# Editing a minibinder against a HigB family toxin

The target is a type II toxin-antitoxin system HigB family toxin from Dyadobacter, or possibly one domain of it: MLIEGTRILIKLKLKNQGNTKLTKAIENLIADFESIECISTENFQTLRKDADKVHSNGIYFLNIHHHRVLVLIEFEENEATVLWAGSHDEYVSIFKNNKRSIEKWLKSNNILK

The starting design is a 63-residue minibinder: MSEDEKLAILLILDVARHEILAFYHRQLRELKKDPKSKENQKLIKIVKAKIKITVSFFAGLGV

The two are predicted to dock like this:
Amino acid sequence: MLIEGTRILIKLKLKNQGNTKLTKAIENLIADFESIECISTENFQTLRKDADKVHSNGIYFLNIHHHRVLVLIEFEENEATVLWAGSHDEYVSIFKNNKRSIEKWLKSNNILK
Amino acid sequence: MSEDEKLAILLILDVARHEILAFYHRQLRELKKDPKSKENQKLIKIVKAKIKITVSFFAGLGV
């Protein structure tokens, strides 16, 4: 699977250089996505059981060592796009653990129409 | 090395990884248009091996 927007993860890794668990988790996430032959939601959720589907358009939150990553999965294109990454505290501040706030953010960032 | 230079190096490597993999994924997409072709089935295996090697190579560089 081709992964787009990885600069977001690279910047997070550099910002957190002393956090070896996080930086290794970021590297593993990128490598795992690039190694996946994901053809359906079922295959993806089998590989990433922690994936929380937050929109019917194939948008998920993932957990990596006290951080959250927002991804769009386009199963027909076999592509993933990193949309956002941040700490758990940033996640709670921005998305408020509810679908309305998540959808508002997605529209404000031109990910949803 | 400054923080800006560290970021620049990592982003260069990130772009290089992405462009190489994007090229291989385009090759896979083309080959899968005729999946009954025995030659295409063989080439698909080769391109998948190249993808795996490329992923491993760049993971060793930290991206």

The site combines a helical stretch of the target, including Thr6, Ile10 and Leu14, with strand residues Leu2 and Glu4 and an acidic patch around Glu34 and Glu37. The binder meets it mainly through helix 1, with support from helix 2 and its tail.

Structures and binding effects here are computed, so treat them as plausible guesses rather than measurements. Each mutant is built on and compared with the working design, the best so far.

## 1. H25R

Problem: What does H25R, in helix 1, do?

Solution: The mutant scores level with the working design and is not kept. Like histidine, arginine rests against target Met1 and Leu2. It adds a hydrogen bond to the target's Glu34 backbone, with no evident benefit.

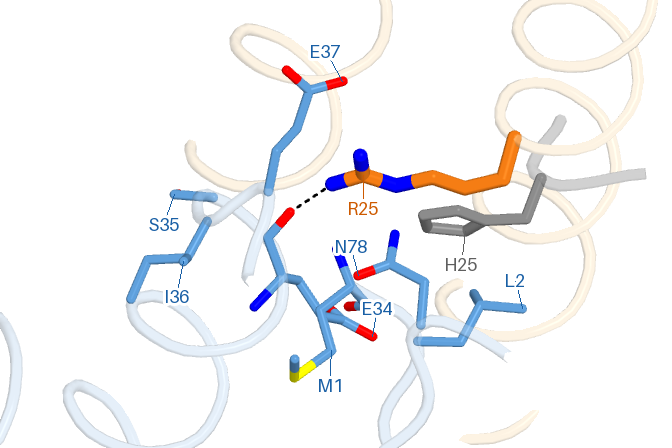
H25R beside target Met1, Leu2 and Glu34, with the old side chain gray, the new one orange and target residues blue. Each close-up shows one of several predicted models, with close polar atoms joined by dashes; the text follows the consensus of the predictions, so the two can differ.

## 2. D14H, R17L, H25R

Problem: How do D14H, R17L and H25R fare together along helix 1?

Solution: They are predicted to weaken binding greatly. Binder Asp14 and Arg17 originally hydrogen-bond to target Thr6, and Arg17 pairs with target Glu34. Leucine can do neither, but the mutant cannot be placed reliably, so the cause stays uncertain.

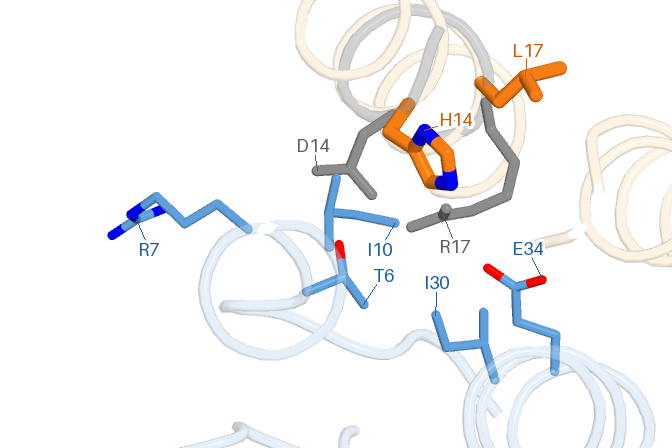
D14H and R17L, overlaid on the working design's pose, near target Thr6, Ile10 and Glu34.

## 3. R17E

Problem: What follows from the charge reversal R17E?

Solution: This is expected to be a much weaker binder, and it has no dependable pose. An acid replaces the salt-bridge partner of target Glu34, so repulsion is a likely reason.

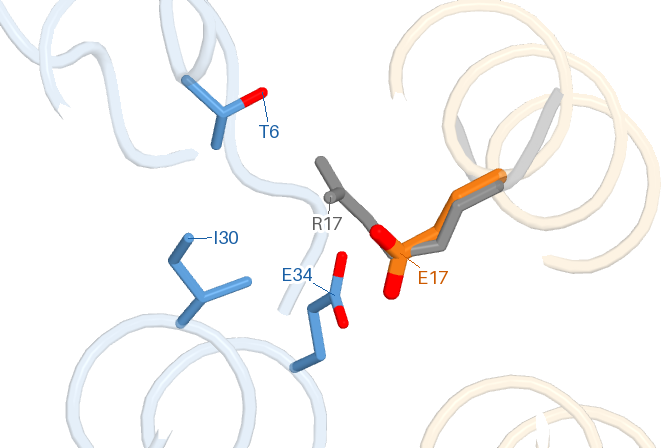
R17E, overlaid on the working design's pose, near target Thr6, Ile30 and Glu34.

## 4. R29K

Problem: Does R29K, late in helix 1, matter?

Solution: Predicted binding is essentially unchanged. The arginine only grazes target Glu77 and Glu79, and lysine finds no lasting partner, suggesting a peripheral position.

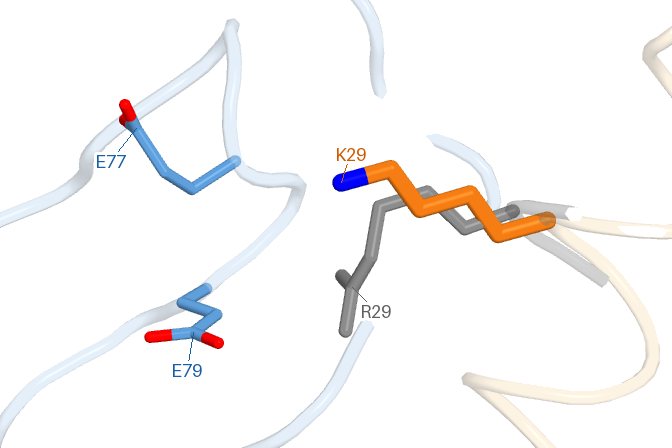
R29K with target Glu77 and Glu79.

## 5. D14H, R17F, H18R

Problem: What happens with D14H, R17F and H18R in the middle of helix 1?

Solution: The mutant scores below the working design. Binder His14 keeps the bond to target Thr6 and reaches Arg7, but Phe17 trades arginine's polar bonds for contact with target Ile30. Binder Arg18 only skims target Glu4, to which histidine bonded. These losses may outweigh the gains.

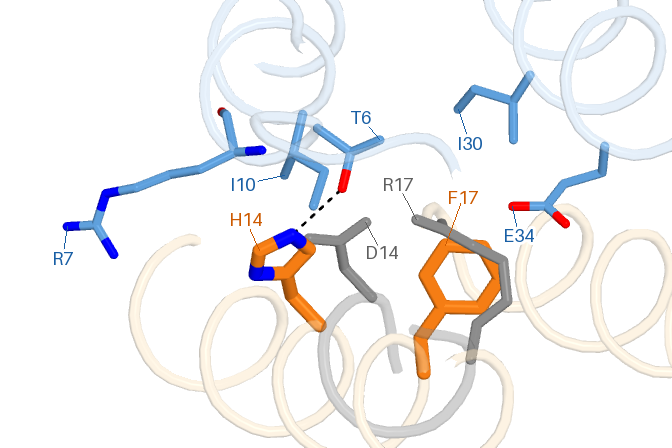
D14H and R17F among target Thr6, Arg7, Ile30 and Glu34.

## 6. L7Y, D14H, H18F

Problem: How does helix 1 take the rings of L7Y, D14H and H18F?

Solution: They are expected to hurt. Binder Tyr7 keeps target Leu14 and adds Lys11, while His14 again reaches target Arg7. Binder Phe18 covers target Leu2 and Glu4 but cannot hydrogen-bond, and Arg17 loses its bond to target Thr6. The extra packing apparently fails to compensate.

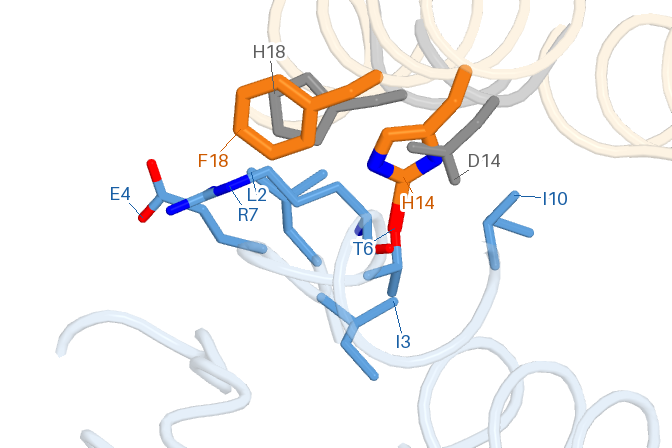
D14H and H18F near target Leu2, Glu4, Thr6 and Arg7.

## 7. L10A, D14H, H18R

Problem: What about L10A with D14H and H18R?

Solution: The set is predicted to destabilize the complex severely, leaving no trustworthy pose. Binder Leu10 originally lies against target Ile10 and Leu14. Alanine probably covers that hydrophobic patch poorly, though its effect cannot be separated from the others.

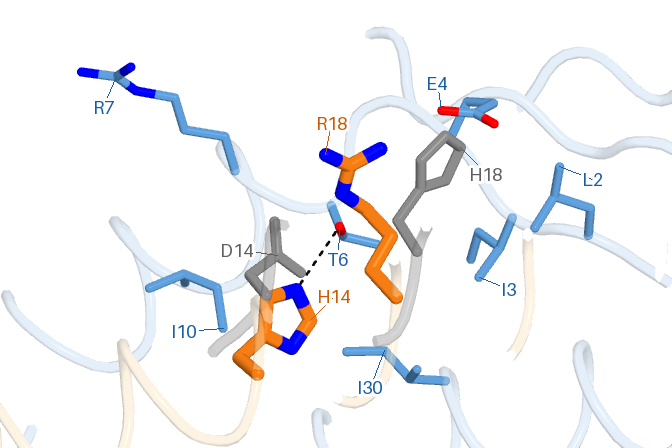
D14H and H18R with target Glu4, Thr6 and Ile10.

## 8. D14L

Problem: What does the nonpolar edit D14L do alone?

Solution: It scores about the same as the working design. Leucine contacts target Arg7 and Ile10 but gives up aspartate's hydrogen bond to Thr6. Binder Arg17 loses its bonds to target Thr6 and Glu34, while binder His25 gains one to Glu34. The changes seem to cancel.

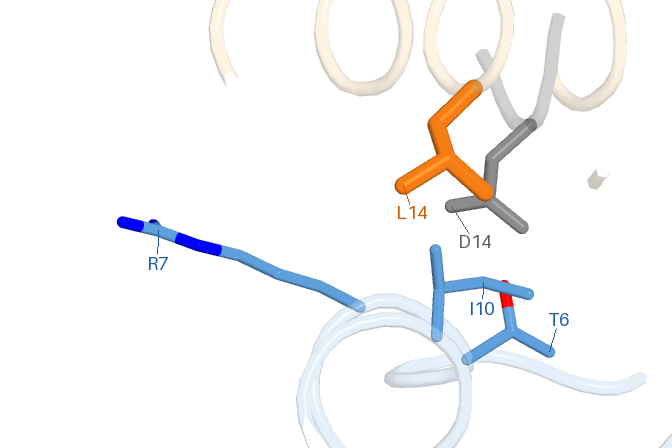
D14L beside target Thr6, Arg7 and Ile10.

## 9. R17H

Problem: How does R17H compare?

Solution: No clear change in binding is predicted. Arginine's links to target Thr6 and Glu34 give way to packing and a hydrogen bond with Glu34, and binder His18 loses its bond to target Glu4. The salt bridge appears replaceable.

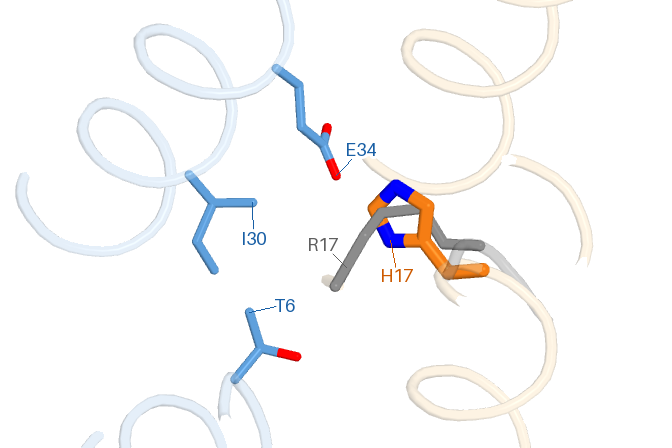
R17H with target Thr6, Ile30 and Glu34.

## 10. L7Y, H18Q, H25R

Problem: What comes of L7Y, H18Q and H25R, spread along helix 1?

Solution: The mutant scores far below the working design. The original residues touch target Leu14, Glu4, Leu2 and Met1. With no credible pose for their replacements, contacts cannot explain the drop.

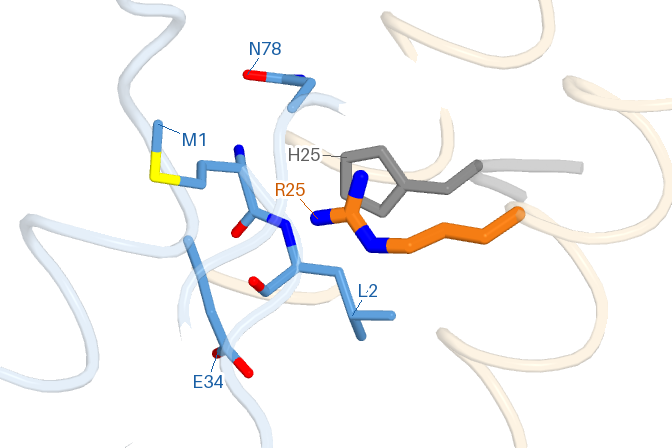
H25R near target Met1, Leu2 and Glu34.

## 11. L21D

Problem: What is the effect of L21D in helix 1?

Solution: It is predicted to weaken binding. Leucine leans against target Glu34, whereas aspartate brings a negative charge close to that acid, probably replacing useful packing with repulsion.

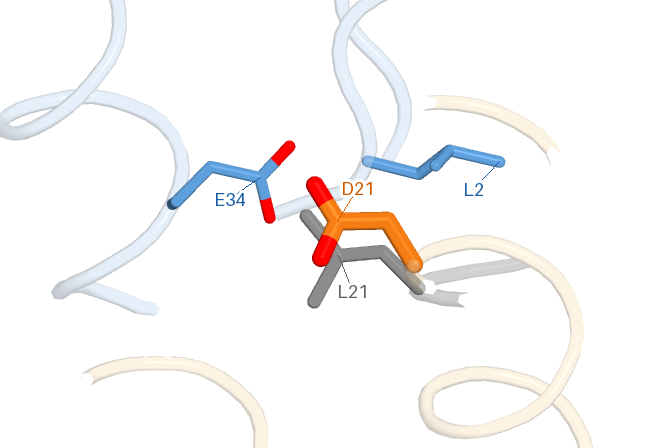
L21D with target Leu2 and Glu34.

## 12. R17Y

Problem: How does the aromatic edit R17Y fare?

Solution: It is expected to hurt badly. Tyrosine's rigid ring may be unable to reproduce arginine's bonds to target Thr6 and Glu34 in this setting, but the mutant's placement is too uncertain to tell.

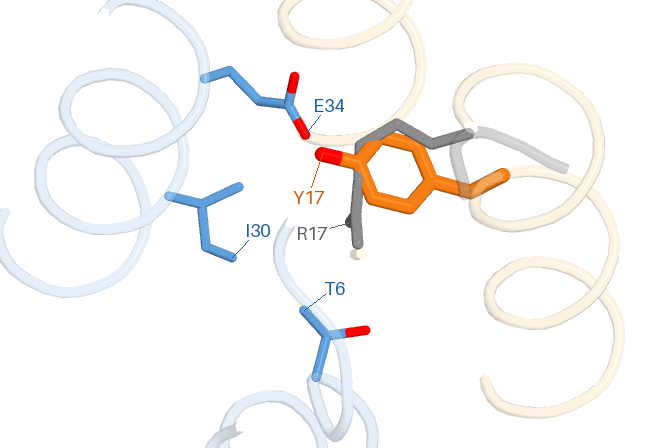
R17Y, overlaid on the working design's pose, near target Thr6, Ile30 and Glu34.

## 13. K6Q

Problem: What does K6Q do early in helix 1?

Solution: The mutant scores on a par with the working design, which is still the starting sequence. Lysine's packing against target Leu14 gives way to a hydrogen bond with target Gln17. Binder Glu3 loses its own bond to Gln17, so the interaction seems merely to move.

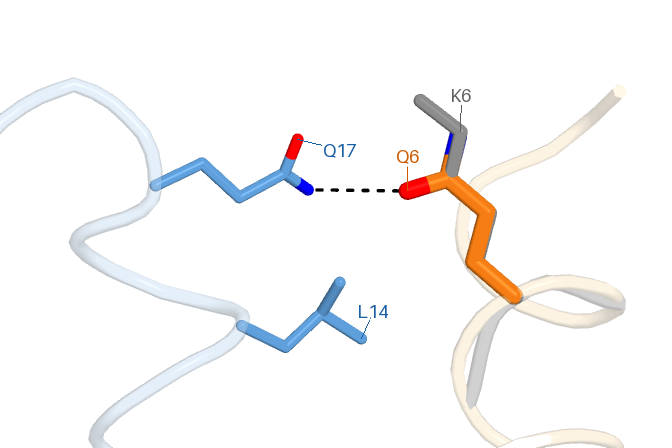
K6Q beside target Leu14 and Gln17.

## 14. D14N

Problem: What happens when D14N turns an acid into an amide?

Solution: The edit is predicted to strengthen binding and enters the working design. Asparagine keeps aspartate's hydrogen bond to target Thr6 and its packing with Thr6 and Ile10. Target Glu34 gains a hydrogen bond from binder His25 and loses its salt bridge with binder Arg17. Shedding charge near an acidic surface while keeping the Thr6 bond may be what counts: leucine manages only the former, and the bulkier histidine is never tried alone.

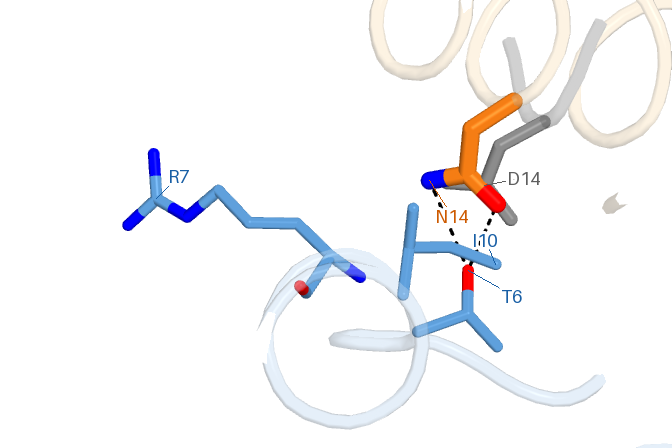
D14N with target Thr6, Arg7 and Ile10.

## 15. V63A

Problem: Does V63A, at the tip of the binder's tail, make a difference?

Solution: The mutant is expected to be a weaker binder, so valine stays. Valine sits against target Ile10, while alanine merely brushes target Lys13 and Glu27. Binder Leu10, Leu11 and Asn14 also lose packing, suggesting that the tail helps seat helix 1. Salt bridges gained elsewhere do not make up for it.

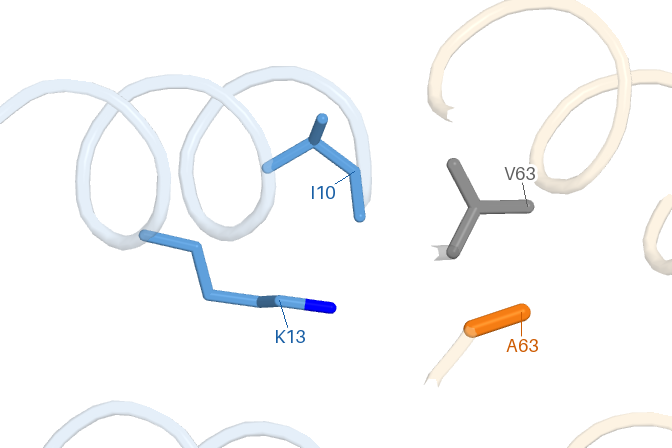
V63A near target Ile10 and Lys13.

## 16. E3Q

Problem: What does E3Q do at the start of helix 1?

Solution: It is predicted to stabilize the complex and is carried forward with D14N. In the working design, glutamate hardly reaches target Gln17, whereas glutamine hydrogen-bonds to it. An amide can both donate and accept, which may make the pairing easier.

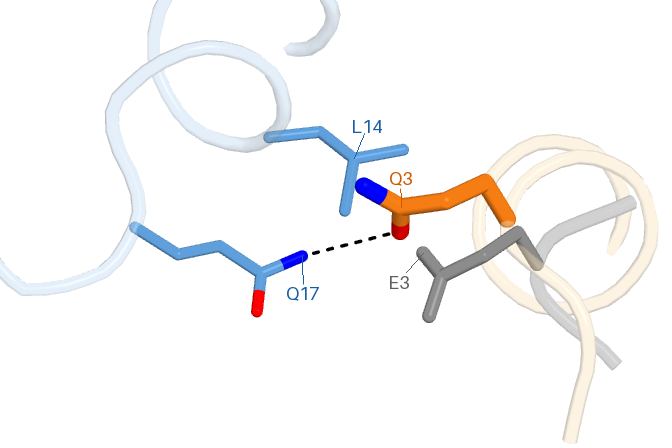
E3Q beside target Leu14 and Gln17.

## 17. K6I, R17Y, H18Q

Problem: How do K6I, R17Y and H18Q fare together in helix 1?

Solution: The mutant scores above the working design and replaces it. Binder Ile6 keeps lysine's contact with target Leu14, now with a wholly nonpolar side chain. Binder Tyr17 gives up the bond to target Thr6 and makes only glancing contact. Binder Gln18 exchanges histidine's bond to target Glu4 for bonds to Thr6 and the Ile3 backbone, and binder Ile51 settles against target Glu34.

Gln18 may take over arginine's role at Thr6, which would explain why tyrosine is tolerated here. Still, no edit can claim the credit, and both R17Y and H18Q appear in earlier mutants that score poorly.

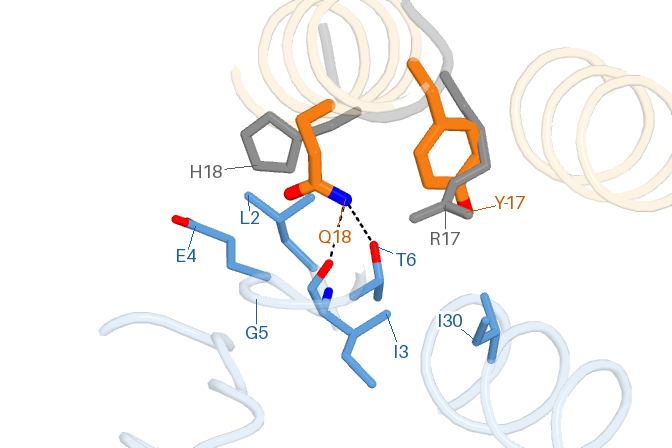
H18Q and R17Y among target Ile3, Glu4, Thr6 and Ile30.

## 18. Q18R

Problem: What follows when Q18R brings in a longer, charged side chain?

Solution: It is predicted to weaken binding sharply, so glutamine stays. Arginine keeps the bond to the target's Ile3 backbone and forms a salt bridge with Glu34. However, it loses target Thr6, and binder Ile51 comes away from Glu34. Fit appears to matter more here than charge pairing.

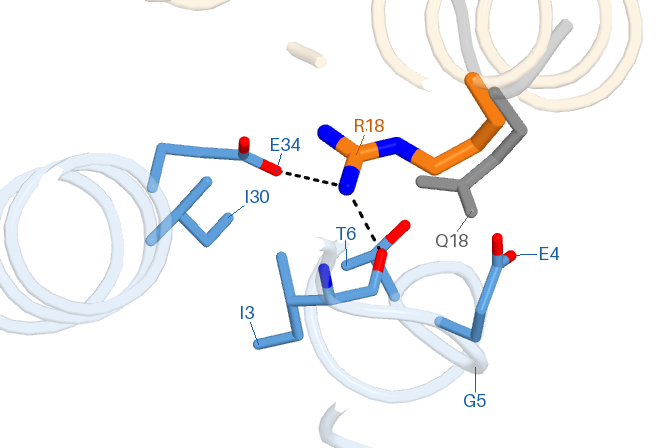
Q18R with target Ile3, Thr6 and Glu34.

## What this target wants

The best design is mutant 17, carrying E3Q, K6I, D14N, R17Y and H18Q: MSQDEILAILLILNVAYQEILAFYHRQLRELKKDPKSKENQKLIKIVKAKIKITVSFFAGLGV

It scores far above the starting design, and its interface is predicted with confidence.

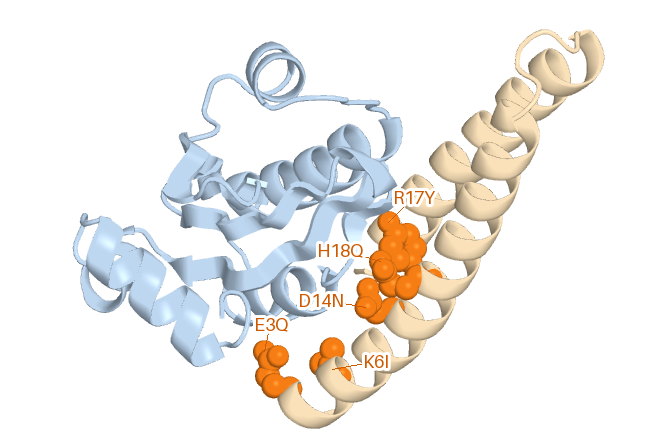
The whole complex, with the target pale blue, the binder pale orange and the side chains that differ from the start as orange spheres.

The predictions favor neutral amides facing the target's polar groups: binder Gln3 at target Gln17, Asn14 at target Thr6, and Gln18 at both Thr6 and the target's Ile3 backbone. They also favor hydrophobic cover, with binder Ile6 and Leu7 over target Leu14, and binder Leu10 and Val63 over target Ile10.

Around target Glu34, the favored design uses packing from binder Leu21, Ile51 and Val55 and a hydrogen bond from His25. Binder Lys32 and Lys48 form salt bridges with target Glu37, though no edit tests them.

The predictions argue against acids at binder positions 17 and 21, arginine at 18, and trimming Val63 to alanine. Position 17 depends on context: histidine is tolerated alone, but tyrosine only in a design where Asn14 and Gln18 both hold target Thr6.